Editing a minibinder against a CinA C-terminal domain

The target is the competence/damage-inducible CinA C-terminal domain protein from Pseudomonadota.

Target sequence: MTPDTSDTALRGLAERLGEAARINHHMLVTAESCTGGWIAKTLTDIAGSSAWFGCGIVAYSYEAKQSLLSVRPQTLEQYGAVSRETVIEMVSGALANTGATIAVAVTGIAGPGGGTDDKPVGTVWIAWKRRGGYPMAEVFHFDGDREAVRRKTVAAALHAMQSLTG

Starting binder: QPVDDEGLRRYLRSTVERPRANPKMSPDQQLDFLIGWFAPVARDMREHKDAIIAILRELLAGFDPERLDAFFAAAAQ

Here is the predicted structure of the unmutated complex.
């Protein structure tokens, strides 16, 4: 079944994640590129979210990924912004540079342009990490237009953080 | 979620394999990336640092021993 990424569905995911984070005493941080802050917006739509969400970082340029998330220049040079290597450094930097206990990072190609043969439009890397744990990362190949790719990324990022709240 | 030795070993092994599979990287470049990825992990996972060091000594065998010694000394702090 195709995942539901309506505003109502995204809100429901954020409510479930926020409840789990509050109960388990987690503070969340997001590091976003292609989603432009949509993950953070979805989380902060929930009243009382300041109890479990502390910071959203939008690092849209190479420079911002380096200065705000401590992504290394050689990683961007060697692997590009849309890569496992970059998204792992993004998620690790988000935790290291804030007081959060769970981080998610996303970087991808929402389109309509920007794709290549190796990384077509819809390619999105997502990383997630708990403080004191090792990072996880996965690549997704989402279908649809720019909005659909971004919505699917938000949903996947919320699910990824949920998996760490146990 | 608890960190177990098998999950940690799988993460470290799979991460070491990525730059080693890249034909465009020299051994020194491979080690540069690996040190950069693992140093923050070791710092954050302080309760598991002995396990991380032990596993990485096995996985990184063959890289420049002087650079490995420096990395492991720093990670052990």
């Amino acid at each position: 079944m195709t995942p539901d990424t309506s505003d109502t569905a995204l809100r429901g995911l954020a409510e479930r994640l926020g409840e789990a984070a509050r109960i388990n005493h987690h503070m969340l941080v997001t590091a976003e590129s292609c989603t432009g802050g949509w993950i953070a917006k979805t989380l902060t739509d929930i009243a009382g979210s300041s109890a479990w969400f502390g910071c959203g970082i939008v690092a849209y340029s190479y420079e911002a990924k380096q200065s705000l998330l401590s992504v290394r220049p050689q990683t961007l040079e060697q692997y590009g912004a849309v890569s496992r290597e970059t998204v792992i450094e993004m998620v690790s930097g988000a935790l290291a540079n804030t007081g959060a206990t769970i981080a998610v990072a996303v970087t991808g190609i929402a389109g309509p342009g920007g794709g290549t043969d190796d990384k077509p439009v819809g390619t999105v890397w997502i990383a997630w990490k708990r403080r004191g744990g090792y990072p996880m990362a996965e690549v997704f190949h989402f279908d649809g237009d720019r909005e659909a790719v971004r919505r699917k990324t938000v949903a996947a990022a919320l699910h990824a953080m949920q998996s760490l709240t146990g | 979620q608890p960190v177990d030795d098998e999950g940690l070993r799988r993460y470290l092994r799979s991460t070491v394999e990525r730059p080693r599979a890249n034909p465009k990287m020299s051994p020194d470049q491979q080690l540069d990336f690996l040190i950069g990825w693992f140093a923050p992990v070791a710092r954050d996972m302080r309760e598991h640092k002995d396990a991380i060091i032990a596993i990485l000594r096995e996985l990184l065998a063959g890289f420049d021993p002087e650079r490995l010694d420096a990395f492991f000394a720093a990670a052990a702090q």

Nothing here has been assayed; all structures and effects on binding are a model's predictions.

The first mutant changes the binder's glutamine 1 to arginine and phenylalanine 33 to glutamate. Predicted affinity is far lower than for the starting design, our baseline, and no reliable pose emerges. Gln1 only grazes target Arg130, whereas Phe33, in helix 2, lies against target Gln74, Thr75, Gln78 and Tyr79 and makes a backbone hydrogen bond with target Arg72. Replacing that well-packed ring with a charge is the likelier cause, though the edits are not separated.

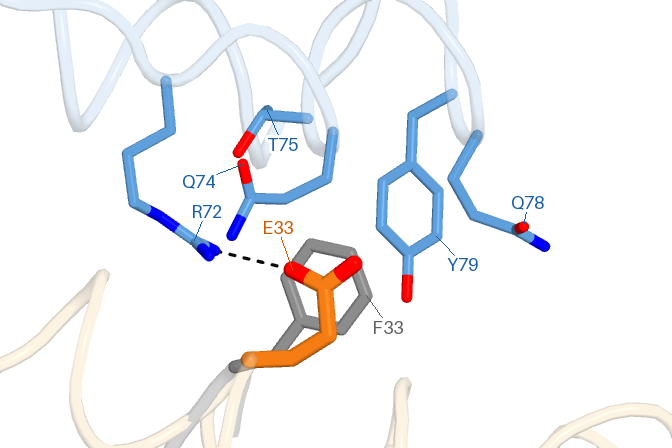
Phenylalanine 33 to glutamate near target Arg72, Gln74, Thr75, Gln78 and Tyr79, with the old side chain gray, the new one orange and target residues blue. Dashes in these pictures mark polar contacts in a single prediction; the text follows the consensus of the predictions, so the two can differ.

With tyrosine 11 to valine, predicted binding is greatly reduced. Tyr11, in helix 1, rests on target Tyr134 and Pro135, and the mutant cannot be placed with confidence. Aromatic rings stack well against both tyrosine and proline, and valine is probably too short to substitute.

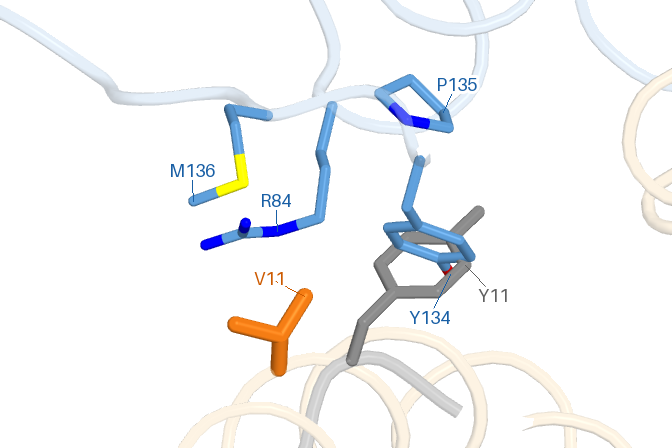
Tyrosine 11 to valine, with target Arg84, Tyr134 and Pro135.

Glycine 7 to aspartate with glycine 36 to arginine is far inferior by the score. The helical glycines lie just within reach of target Tyr134 and Arg72, respectively. Charged side chains might crowd these spots, or Arg36 might repel target Arg72, but there is no dependable pose to check.

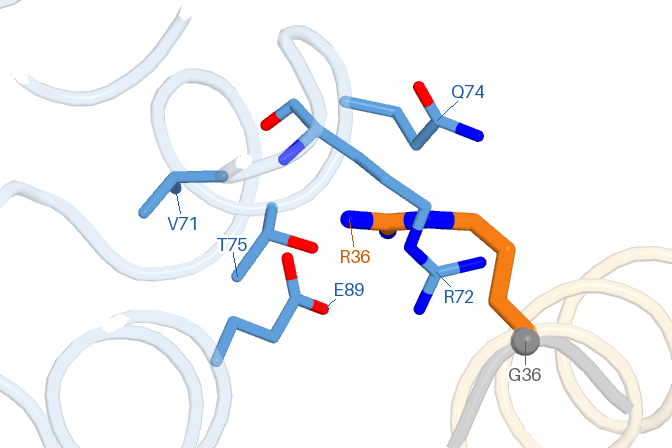
Glycine 36 to arginine, overlaid on the baseline pose near target Arg72 and Glu89.

Changing arginine 18 to tryptophan makes the modelled interface deteriorate sharply, leaving the pose uncertain. From helix 1, Arg18 forms a salt bridge with target Glu85 and lies against target Arg84 despite their shared charge. Tryptophan offers bulk but no charge, which suggests that the salt bridge or arginine's slender shape matters.

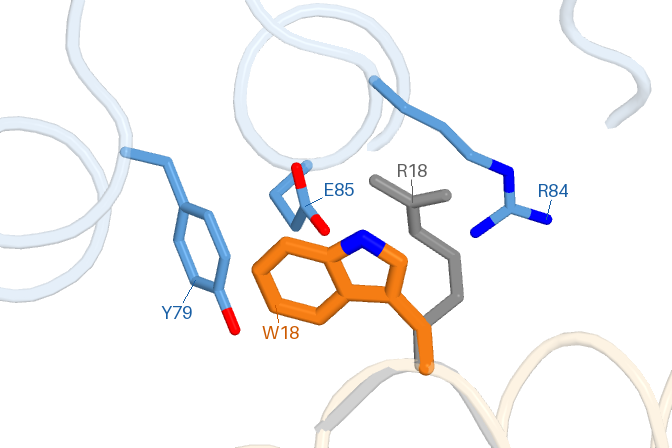
Arginine 18 to tryptophan, overlaid on the baseline pose beside target Tyr79, Arg84 and Glu85.

Next, aspartate 32 to alanine and proline 65 to serine give a lower predicted affinity. Asp32, in helix 2, has a backbone hydrogen bond with target Arg72, which Ala32 merely brushes. Position 65, in helix 4, has no lasting target contact either way, so the lost bond is the visible suspect.

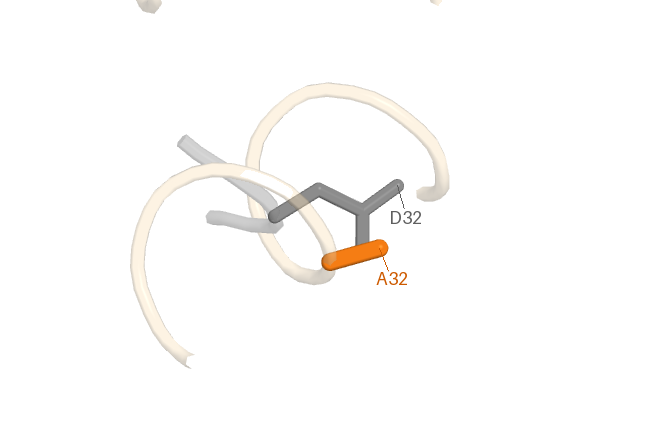
Aspartate 32 to alanine, with no target residue near enough to draw.

The mutant with methionine 25 to phenylalanine and methionine 45 to asparagine is expected to be a much weaker binder, and it has no trustworthy pose. Both methionines sit in loops, Met25 against target Gln78 and Tyr79, and Met45 against target Gly132, Gly133 and Tyr134. A flexible, nonpolar chain can mould itself to such surfaces, as a rigid ring or short amide may not.

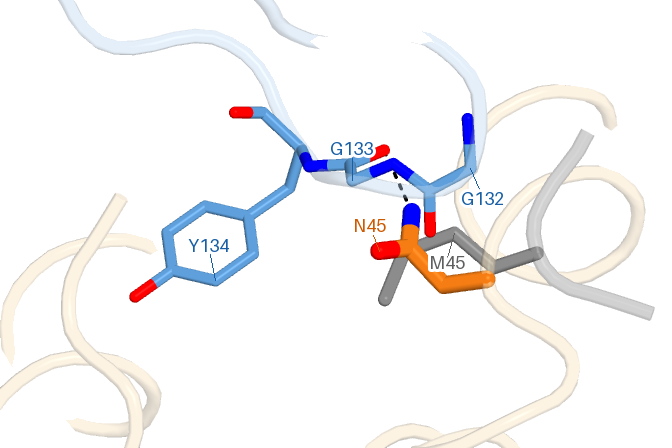
Methionine 45 to asparagine beside target Gly132, Gly133 and Tyr134.

For tyrosine 11 to arginine plus histidine 48 to phenylalanine, predicted binding is heavily reduced. No convincing pose is found. His48, in a loop, hardly reaches target Gly132, while Tyr11 again gives up its seat on target Tyr134 and Pro135. Together with the valine result, this points to a need for the ring.

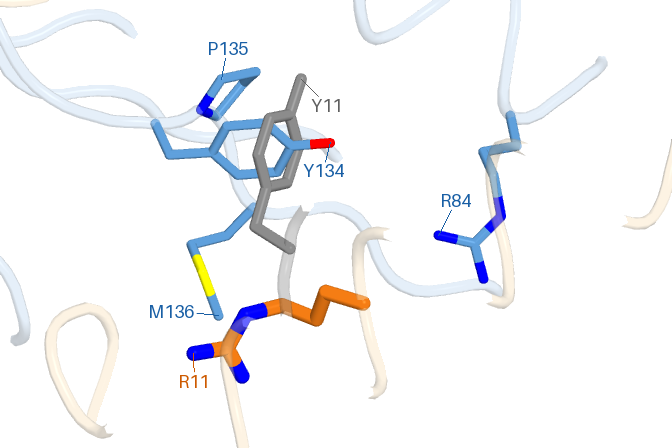
Tyrosine 11 to arginine, with target Arg84, Tyr134 and Pro135.

Glycine 36 to glutamate and aspartate 44 to phenylalanine leave the design far inferior by the score, with its placement unresolved. Asp44, in helix 2, makes a salt bridge with target Lys129 and a hydrogen bond to the backbone of target Gly132; phenylalanine's side chain can do neither. Both charges tried at position 36 accompany large losses, but neither is tested alone.

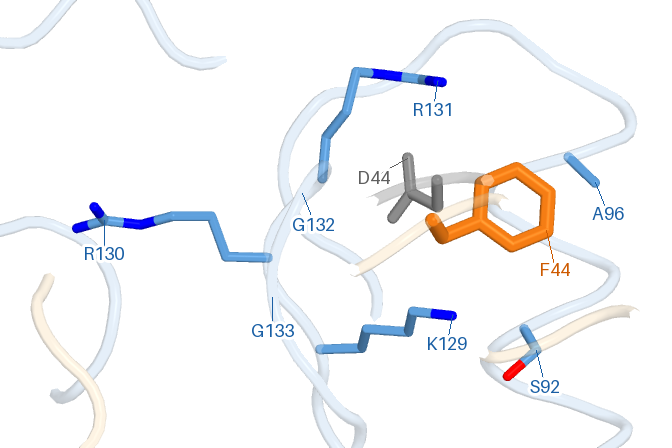
Aspartate 44 to phenylalanine near target Lys129, Arg130 and Gly132.

Predicted affinity is lower with arginine 18 to glutamine and asparagine 22 to tryptophan. In its loop, Trp22 settles against target Tyr79 and Gln78, which Asn22 only skims. Gln18, however, scarcely meets target Arg84 and Glu85. The added packing apparently cannot make up for the lost salt bridge.

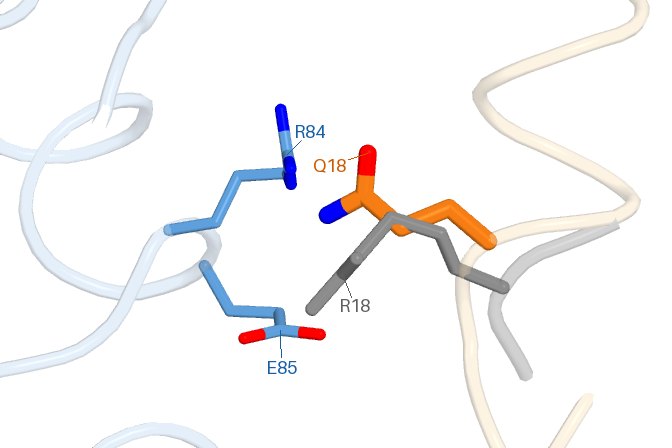
Arginine 18 to glutamine beside target Arg84 and Glu85.

When asparagine 22 to phenylalanine is paired with valine 41 to aspartate, the modelled interface deteriorates badly. Phe22 holds no steady contact. Yet Asp41, in helix 2, gains a hydrogen bond to target Ser92, a salt bridge with target Lys129 and packing on target Pro135, where valine had nothing persistent. The contacts do not explain the loss, although burying a charge can cost more than its new bonds repay.

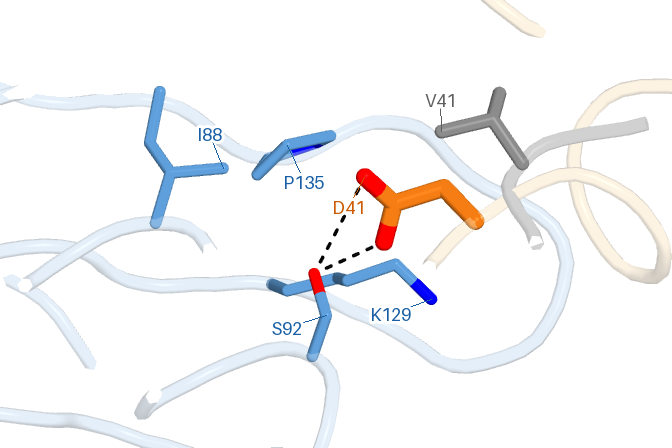
Valine 41 to aspartate among target Ile88, Ser92, Lys129 and Pro135.

With leucine 8 to tyrosine, predicted binding is improved, and this mutant becomes the baseline. The ring extends from helix 1 to pack on target Tyr134, which leucine only grazes. That contact may outweigh the losses elsewhere: binder Val3 leaves target Tyr134, and binder Asp44 loses its bonds to target Lys129 and Gly132.

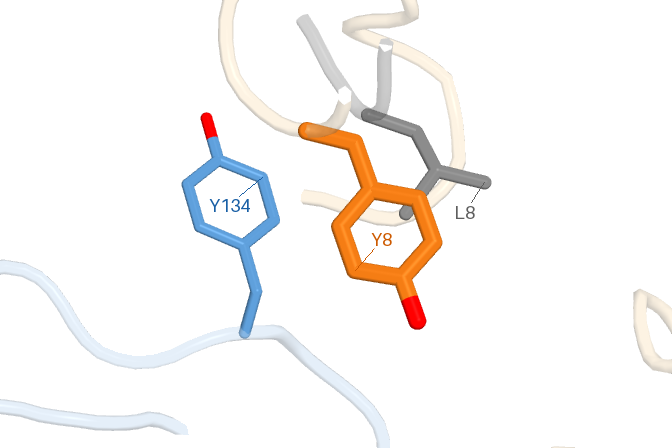
Leucine 8 to tyrosine beside target Tyr134.

Asparagine 22 to serine is inferior to this baseline by the score. Asn22 lightly touches target Gln78 and Tyr79, and serine keeps no regular contact. Since the larger phenylalanine also loses touch, the amide may matter as well as the reach.

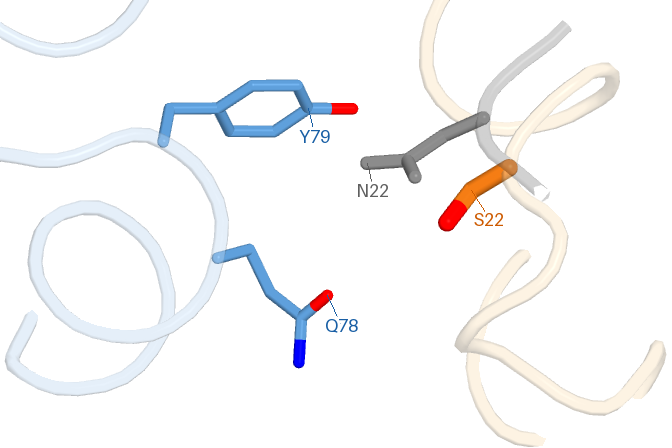
Asparagine 22 to serine near target Gln78 and Tyr79.

Serine 14 to glutamate and proline 19 to alanine, both in helix 1, give a higher predicted affinity and are carried forward. Ser14's hydrogen bond to target Arg84 becomes a salt bridge with packing. Ala19 makes a backbone hydrogen bond with target Tyr79, which proline barely reaches. Nearby, binder Tyr11 gains a backbone hydrogen bond with target Arg84, and binder Asn22 bonds to the target's Gln78 backbone and packs on its Tyr79. Binder Arg18 loses packing on target Glu85. Charge pairing and a more regular helix could both contribute.

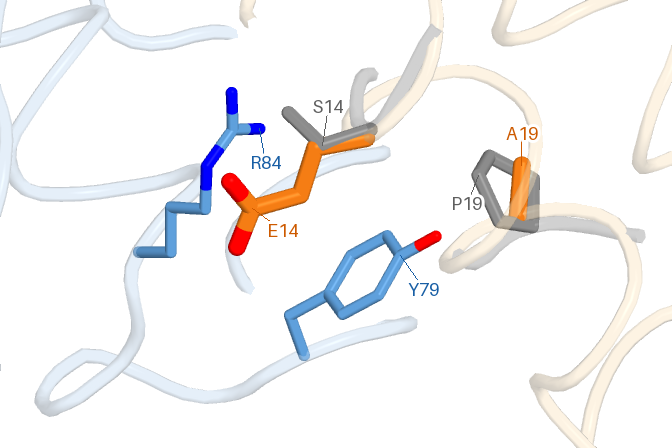
Serine 14 to glutamate and proline 19 to alanine, with target Tyr79 and Arg84.

The modelled interface improves with proline 40 to arginine and alanine 42 to valine, so both helix 2 edits join the baseline. Neither original residue steadily contacts the target, nor does Val42. Arg40 reaches the backbone of target Ser70 with a hydrogen bond and lies along target Arg72 despite the like charge, while binder Asp44 recovers its salt bridge with target Lys129. Arg40 looks responsible, but is not tested alone.

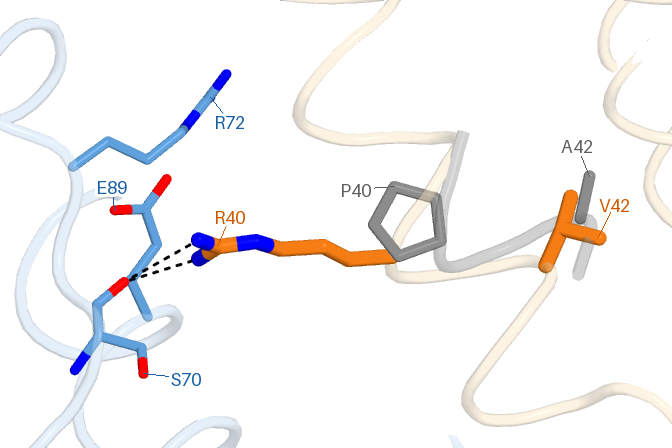
Proline 40 to arginine and alanine 42 to valine, with target Ser70, Arg72 and Glu89.

Aspartate 4 to leucine with aspartate 32 to asparagine is expected to make a much weaker binder. Loop residue 4 loses its faint contact with target Tyr134, and residue 32 still just skims target Arg72 and Gln74. Further away, binder Tyr11 and Glu14 lose their bonds to target Arg84. That may explain the drop, despite gains such as a salt bridge between binder Arg40 and target Glu89.

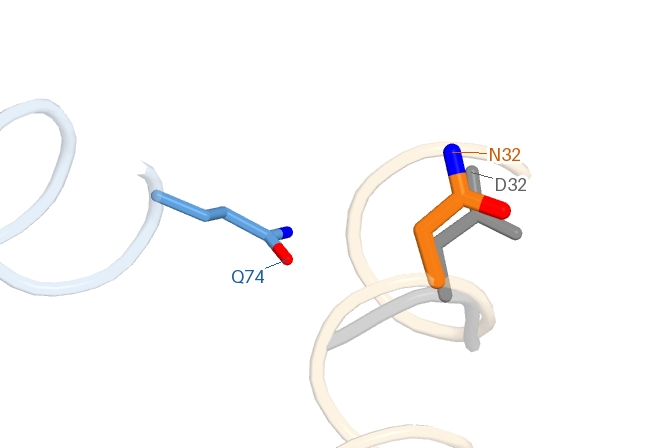
Aspartate 32 to asparagine near target Gln74.

Predicted affinity is far lower for arginine 18 to glutamate with arginine 40 to valine, and the pose is undetermined. Glu18 would face target Glu85 with the same charge, and Val40 cannot supply arginine's side-chain hydrogen bond to target Ser70. Either could hurt.

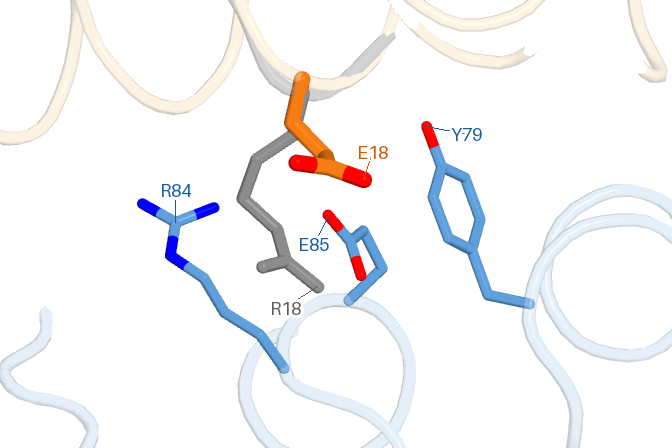
Arginine 18 to glutamate, overlaid on the baseline pose beside target Tyr79, Arg84 and Glu85.

Tyrosine 8 to leucine plus alanine 76 to serine is superior by the score and becomes the baseline. The restored leucine now packs on target Tyr134, and binder Val3 returns there too. Position 76, in helix 4, has no steady target contact before or after. Tyrosine's earlier advantage may therefore depend on the surrounding design, though an effect of Ser76 cannot be excluded.

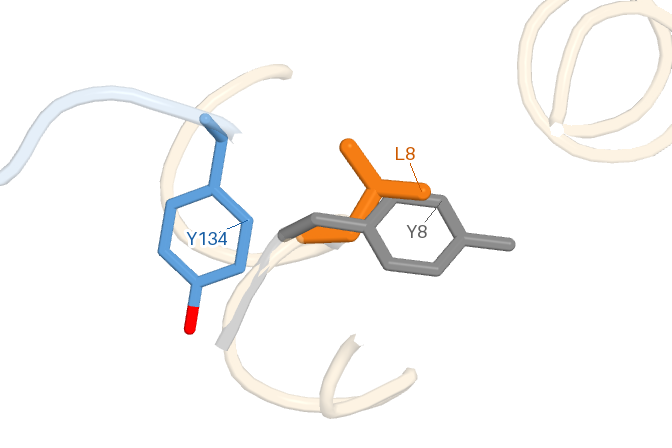
Tyrosine 8 to leucine beside target Tyr134.

With leucine 8 to valine and arginine 18 to methionine, predicted binding is reduced. Val8 still rests on target Tyr134. Met18 keeps a backbone hydrogen bond with target Tyr79 and packs on target Glu85, but cannot form the salt bridge. Binder Tyr11 and Glu14 also lose some contact with target Arg84. The missing positive charge is a plausible cause, consistent with every replacement of Arg18.

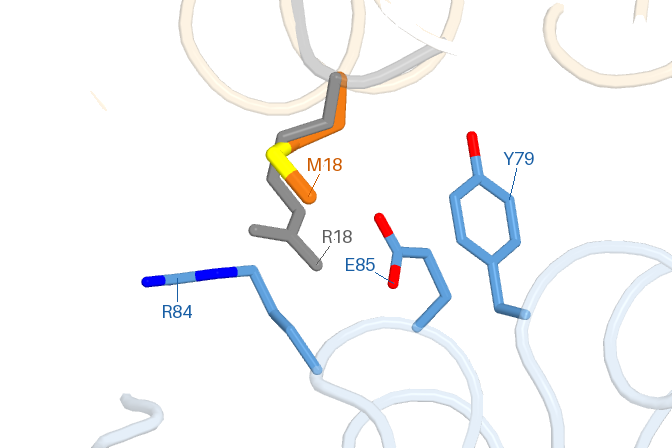
Arginine 18 to methionine, with target Tyr79, Arg84 and Glu85.

The best design is thus the baseline carrying Glu14, Ala19, Arg40, Val42 and Ser76, with leucine back at position 8. It is far superior to the start by the score, and its interface is confidently predicted.

Final binder: QPVDDEGLRRYLRETVERARANPKMSPDQQLDFLIGWFARVVRDMREHKDAIIAILRELLAGFDPERLDAFFAAASQ

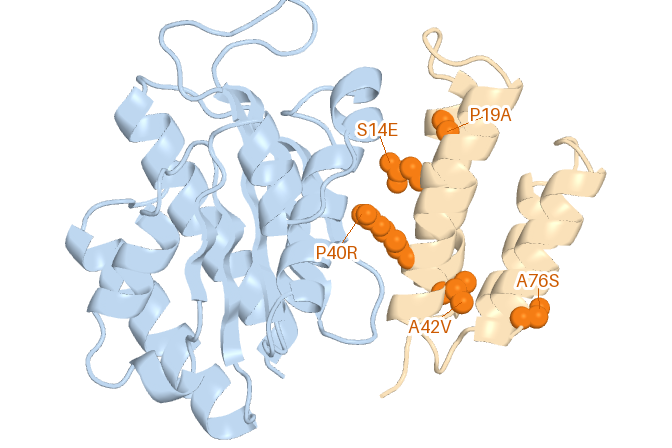
The final complex, with the target pale blue, the binder pale orange and side chains that differ from the start as orange spheres.

Against this target, the predictions favor an aromatic ring at binder position 11 on target Tyr134 and Pro135, supported by nonpolar Val3, Leu8 and Met45 around the same tyrosine. They favor complementary charges: binder Glu14 for target Arg84, binder Arg18 for target Glu85, and binder Asp44 for target Lys129. Around target Gln78 and Tyr79 they favor the binder's Asn22 amide and flexible Met25, with its Phe33 ring also on Tyr79 and its long Arg40 reaching target Ser70. Binder Trp37 covers target Glu85, Ile88 and Glu89, but is never varied.

The predictions argue against shrinking binder Tyr11, replacing Arg18 or shortening Asn22. On the weaker evidence of paired edits, they also disfavor charges at binder positions 7, 33, 36 and 41, and the removal of Asp32.